Student: The target is the beta subunit of a Spirochaetia beta-galactosidase, possibly just one domain: MLLDLLDNLEWYRLLHPKMQTVIDILDRSLPYEDAVGQHRVDNLSYQILTYMTDEQGVMQSAAERQLHVMLEGEELFSLQDDGQPLVVARFTVSSFVLVAKGEVYRHQQVLNTSCAVKKVVFRLPESEL

The starting minibinder is: MRRIYLIAYRRPGSRTWEPIYTRDAEIAELVLPILRERFGPDVEMFVFDDPDEAQRKLDELAR

All structures and binding effects here are computed predictions, with nothing measured.

The first swap is E18W, where binder strand residue E18 rests against target L5. Is predicted binding enhanced?

Tutor: No, diminished. The design has no reliable pose, so contacts cannot explain the loss. Tryptophan may be too bulky here.

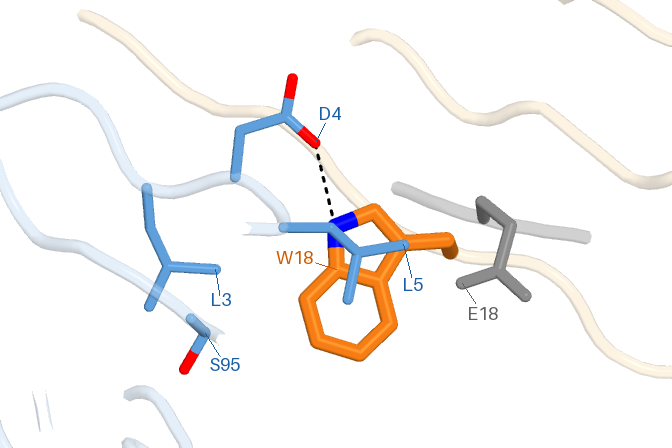
E18W near target L3, D4 and L5, with the old side chain gray, the new one orange and target residues blue. In every panel, a dashed line is a polar contact in that particular model; the text counts only contacts that most of the models share.

Student: Binder I34, in the first helix, touches target W11, while Q55, in the second, touches target V88 and hydrogen-bonds to its backbone. Does I34A/Q55K weaken or strengthen the modelled association?

Tutor: It weakens it, and the binder's placement becomes uncertain. Alanine may cover W11 too little, or lysine may suit V88 poorly; the two effects cannot be separated.

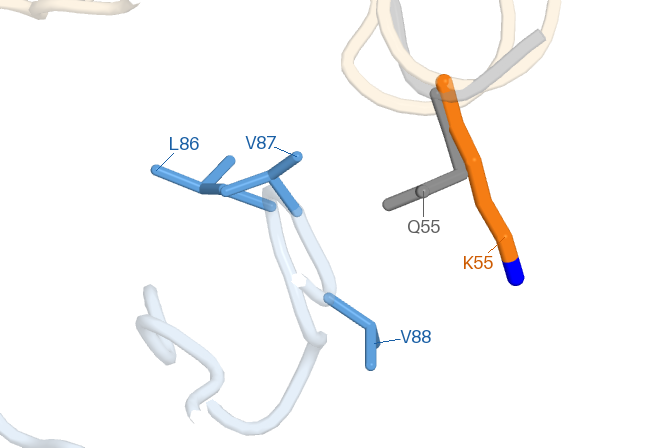
Q55K, laid onto the earlier design's pose, beside target L86, V87 and V88.

Student: Binder loop residue R23 lies against target L79 and L86. After R23N, does predicted binding go down?

Tutor: No, it rises sharply, and this becomes the running best. N23 forms a backbone-to-backbone hydrogen bond with target M1, plus hydrogen bonds to M1's backbone and target E103. The short amide probably fits these polar partners much better than a long, charged arginine fits against leucines.

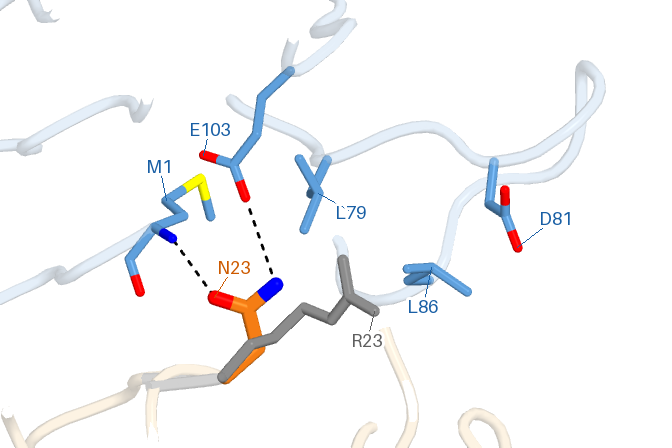
R23N among target M1, L79, L86 and E103.

Student: Binder F39, in the first helix, touches target W11, and Q55 bonds to target V88. Can I make F39Y/Q55M without expecting to lose binding?

Tutor: Yes, predicted binding holds steady, though neither swap is kept. Y39 only grazes target W11, and M55 brushes target V88 and R90 without the hydrogen bond. Contacts elsewhere come and go, perhaps balancing out.

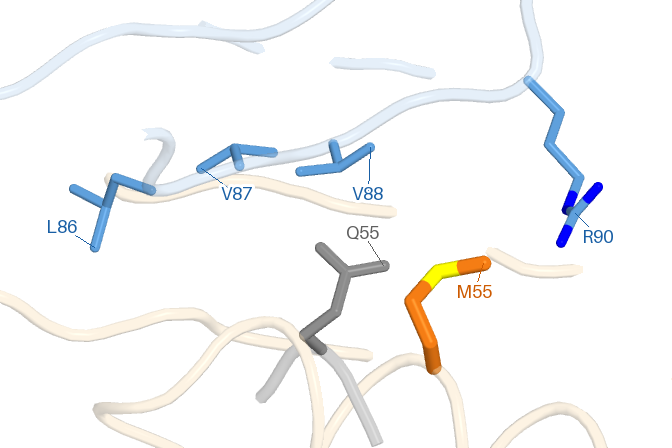
Q55M beside target V87, V88 and R90.

Student: Binder V31, in the first helix, nestles against target W11 and Y12, while A54, in the second, just reaches target V87. Is V31L/A54E predicted to improve on the running best?

Tutor: No, it is a large step backward, with no dependable pose. Leucine might crowd the aromatic rings, or glutamate might bring charge too near the nonpolar valine.

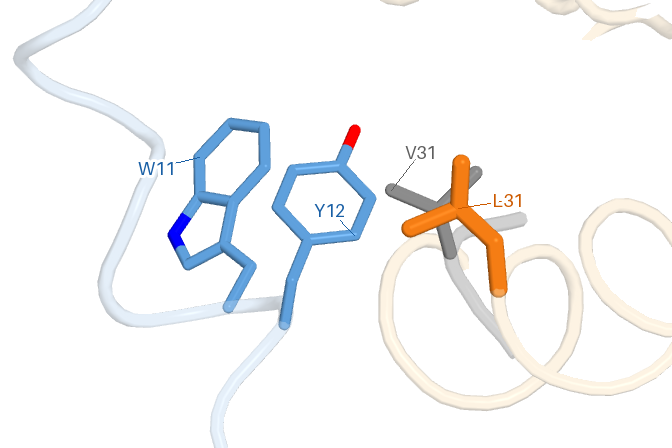
V31L beside target W11 and Y12.

Student: On the binder's strands, Y9 hydrogen-bonds to target N8, and Y21 touches target M1, L3 and V87 while pairing backbones with L3. Does Y9A/Y21D enhance predicted binding?

Tutor: No, it is greatly diminished, and no trustworthy pose emerges. Alanine has no side-chain group to bond with N8, and aspartate puts charge into a hydrophobic patch. Either could be responsible.

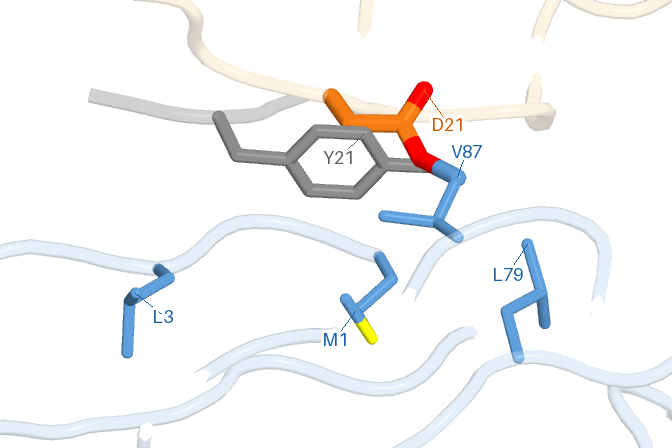
Y21D among target M1, L3, L79 and V87.

Student: Y21L/N23P replaces that same tyrosine and the binder asparagine bonded to target M1 and E103. Does it weaken or strengthen the computed association?

Tutor: It weakens it severely. L21 keeps the backbone pairing and touches target V87, but no longer packs against target M1 or L3. P23 touches M1 without any of asparagine's hydrogen bonds. Proline cannot donate one, which plausibly contributes, though leucine may share the blame.

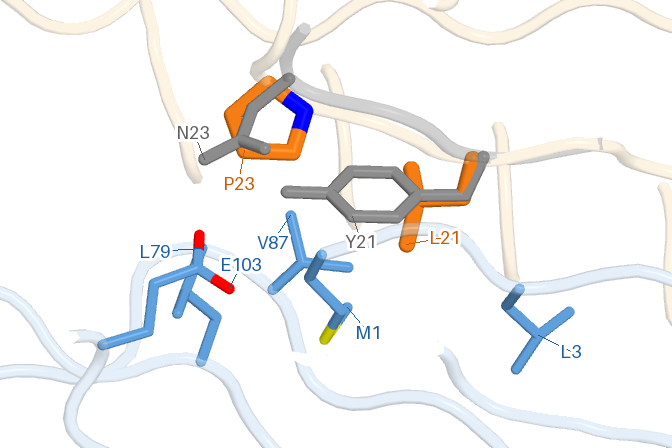
Y21L/N23P with target M1, L3, V87 and E103.

Student: In the binder's first helix, L35 leans on target W11 and R38 skims it. Can I make L35F/R38G without expecting to lose binding?

Tutor: No, binding is predicted to drop. F35 touches target N8 and W11, while G38 has no lasting contact. Glycine may destabilize the helix, or the larger ring may fit awkwardly despite reaching further.

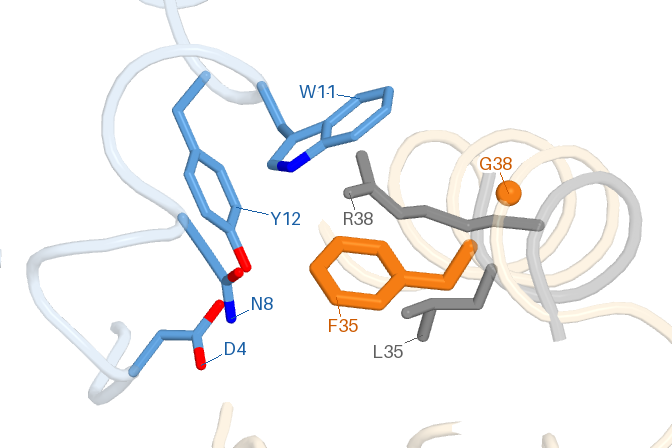
L35F/R38G near target N8, W11 and Y12.

Student: Binder Y21 still sits against target M1, L3 and V87, and L30, in the first helix, touches target L15. Is Y21I/L30H predicted to improve on the running best?

Tutor: Yes, and both swaps carry forward. I21 keeps the backbone pairing and packs against target L3 and V87, while H30 hydrogen-bonds to the backbone of target W11. Isoleucine's branched shape suits strands, and histidine adds a polar link, so either could supply the gain.

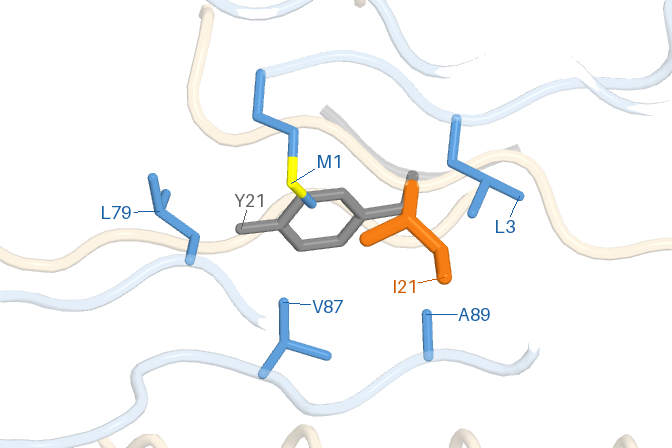
Y21I among target M1, L3, L79 and V87.

Student: Binder L35 touches target W11, and Q55 still bonds to the backbone of target V88. Is modelled binding enhanced by L35A/Q55E?

Tutor: Yes, enhanced, making this the running best. A35 still touches W11, E55 only grazes V88, and binder I4 gains contact with target L86. A smaller residue at 35 might let the helix settle better, but other contacts are lost, and neither swap clearly explains the gain.

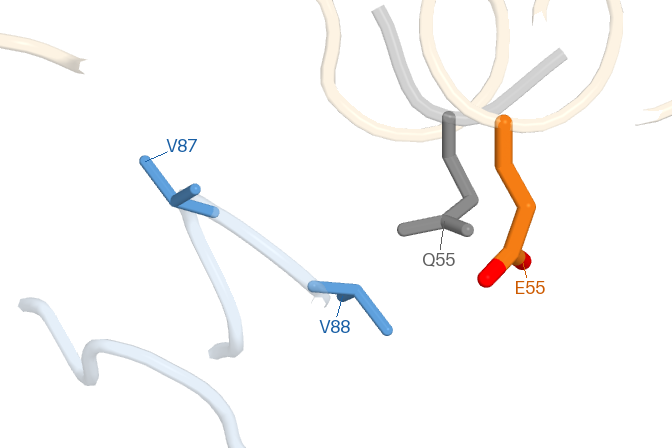
Q55E beside target V87 and V88.

Student: Binder E53, in the second helix, makes no persistent target contact. Does E53A weaken or strengthen the predicted association?

Tutor: Neither, so E53 stays. Alanine is also out of contact, which probably explains the indifference. The bond from binder N23 to target E103 disappears without evident cost.

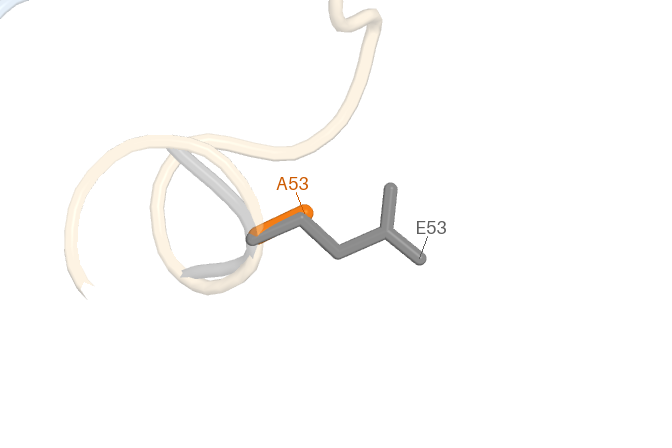
E53A, with no target residue close enough to draw.

Student: Binder I21 packs against target L3 and V87, while N23 bonds to target M1 and E103 and touches L79 and V87. After I21F/N23L, does predicted binding go down?

Tutor: Yes, steeply. Both backbone pairings survive, but F21 loses its packing against L3, and L23 loses V87 and the other bonds to M1 and E103. Binder R2 also loses its salt bridge to target D81. Backbone pairing alone seems insufficient without suitable side chains, though either swap could dominate.

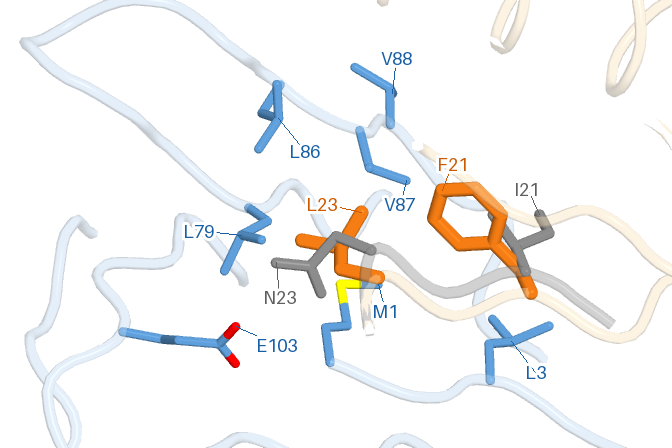
I21F/N23L among target M1, L3, L79, V87 and E103.

Student: Binder loop residue R2 touches target D81 and L86, forming that salt bridge, and E18 rests on target L5. Can I make R2H/E18H without expecting to lose binding?

Tutor: Yes, computed binding holds steady, and the running best stands. H2 touches both of arginine's partners and hydrogen-bonds to D81, while H18 retains L5. The hydrogen bond may stand in for the salt bridge.

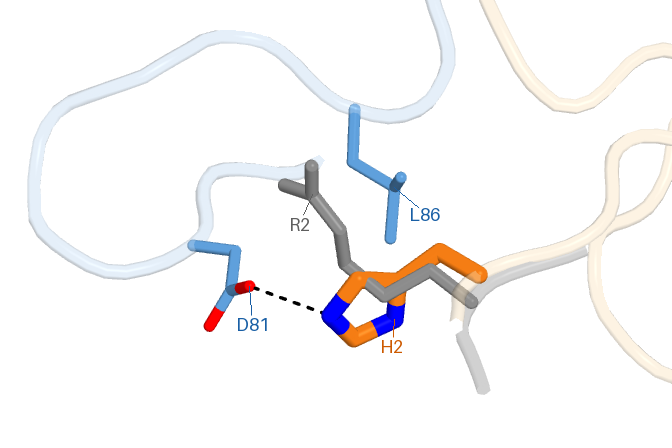
R2H beside target D81 and L86.

Student: Binder V31 contacts target W11 and Y12. Is V31A predicted to improve on the running best?

Tutor: No, it is roughly equal and is not kept. A31 retains only Y12, which binder H30 now touches too, perhaps compensating. Shrinking this residue appears tolerable, whereas the design that enlarges it alongside A54E fares badly.

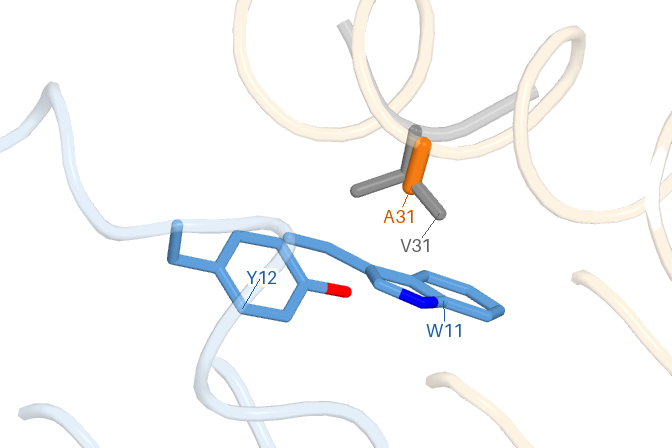
V31A beside target W11 and Y12.

Student: Binder R38 has no stable target contact in the running best. Does R38N enhance predicted binding?

Tutor: No, it is essentially unaltered, so arginine stays. N38 does reach target W11, but several binder residues already cover that ring, so another may add little.

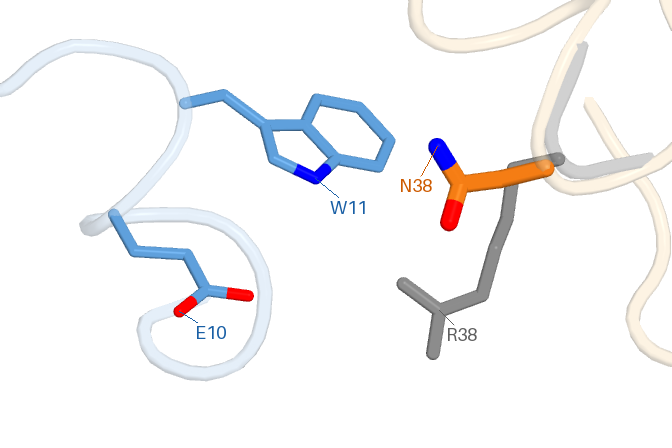
R38N near target E10 and W11.

Student: Binder I34 is among those touching target W11. Does I34F weaken or strengthen the modelled association?

Tutor: It does neither, and I34 stays. F34 keeps the contact, while binder R38 now touches W11 and hydrogen-bonds to target N8. Either hydrophobic side chain seems adequate, and the added contacts bring no clear benefit.

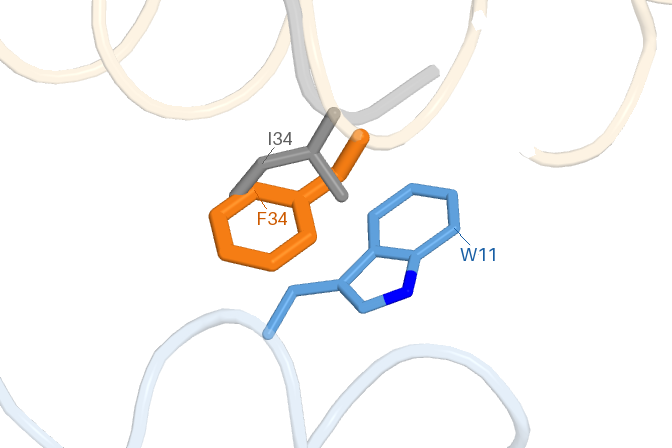
I34F beside target W11.

Student: Binder H30 hydrogen-bonds to the backbone of target W11. After H30W, does predicted binding go down?

Tutor: No, it stays level, and histidine remains. W30 preserves that bond and also touches target L14. Both rings carry an NH donor, which may make them interchangeable here.

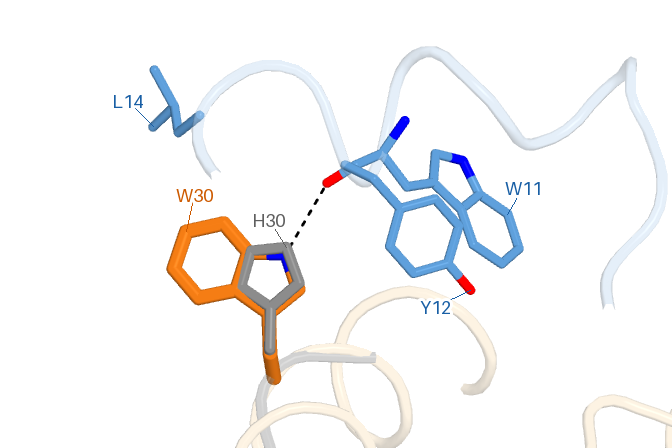
H30W near target W11, Y12 and L14.

Student: Binder Y9 hydrogen-bonds to target N8, and D52, in the second helix, has no regular target partner. Can I make Y9H/D52Y without expecting to lose binding?

Tutor: Yes, binding is predicted to hold, though neither swap is adopted. H9 keeps the bond, and Y52 reaches target P85 and V88. That gain may be offset as binder R2 loses packing against target D81 and binder N23 loses its bond to target E103.

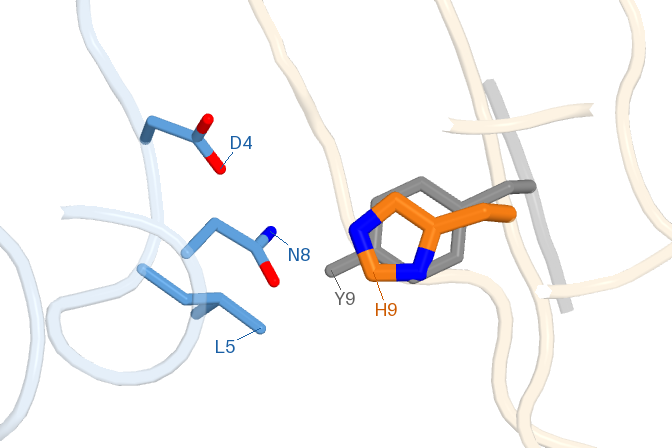
Y9H near target D4, L5 and N8.

Student: Binder R2 lies against target L86 and D81, with a salt bridge to the latter. Is R2K predicted to improve on the running best?

Tutor: No, it is about equal, so R2 stays. Lysine preserves both contacts and the salt bridge, probably because it also offers a positive charge on a long, flexible chain.

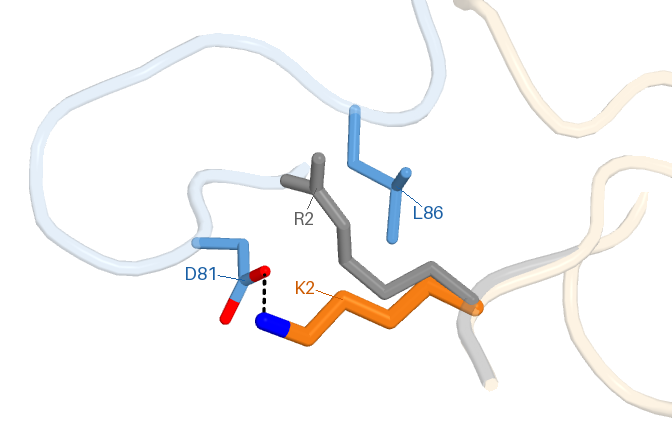
R2K beside target D81 and L86.

Student: Which design is best overall?

Tutor: The one carrying Y21I/R23N/L30H/L35A/Q55E. It has a confidently modelled interface and is predicted to bind far better than the start: MRRIYLIAYRRPGSRTWEPIITNDAEIAEHVLPIARERFGPDVEMFVFDDPDEAERKLDELAR

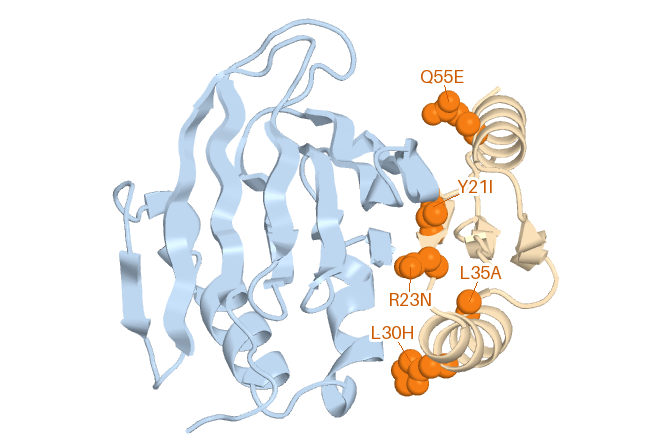
The final complex, with the target pale blue, the binder pale orange and side chains that differ from the start as orange spheres.

Student: What does this target want from a binder?

Tutor: The predictions favor a binder strand that pairs with the target's first residues, followed by asparagine at binder position 23 to hydrogen-bond with target M1 and E103. R23N is the only swap giving a gain by itself, although its E103 bond or its backbone pairing can lapse harmlessly. Binder position 21 favors a hydrophobic side chain against target L3 and V87, with isoleucine in the best design.

They also favor nonpolar helix residues at binder positions 31, 34, 35 and 39 around target W11 and Y12, with 31 and 35 kept small, and a ring that can donate a hydrogen bond at 30. Binder position 2 accepts arginine, lysine or histidine beside target D81, and position 9 accepts tyrosine or histidine beside target N8. Extra contacts alone often bring nothing.

The predictions disfavor tryptophan at binder position 18. They also argue against aspartate, leucine or phenylalanine at 21, proline or leucine at 23, and the pairs V31L/A54E, I34A/Q55K and L35F/R38G, though all these warnings come from double swaps, where individual blame remains uncertain.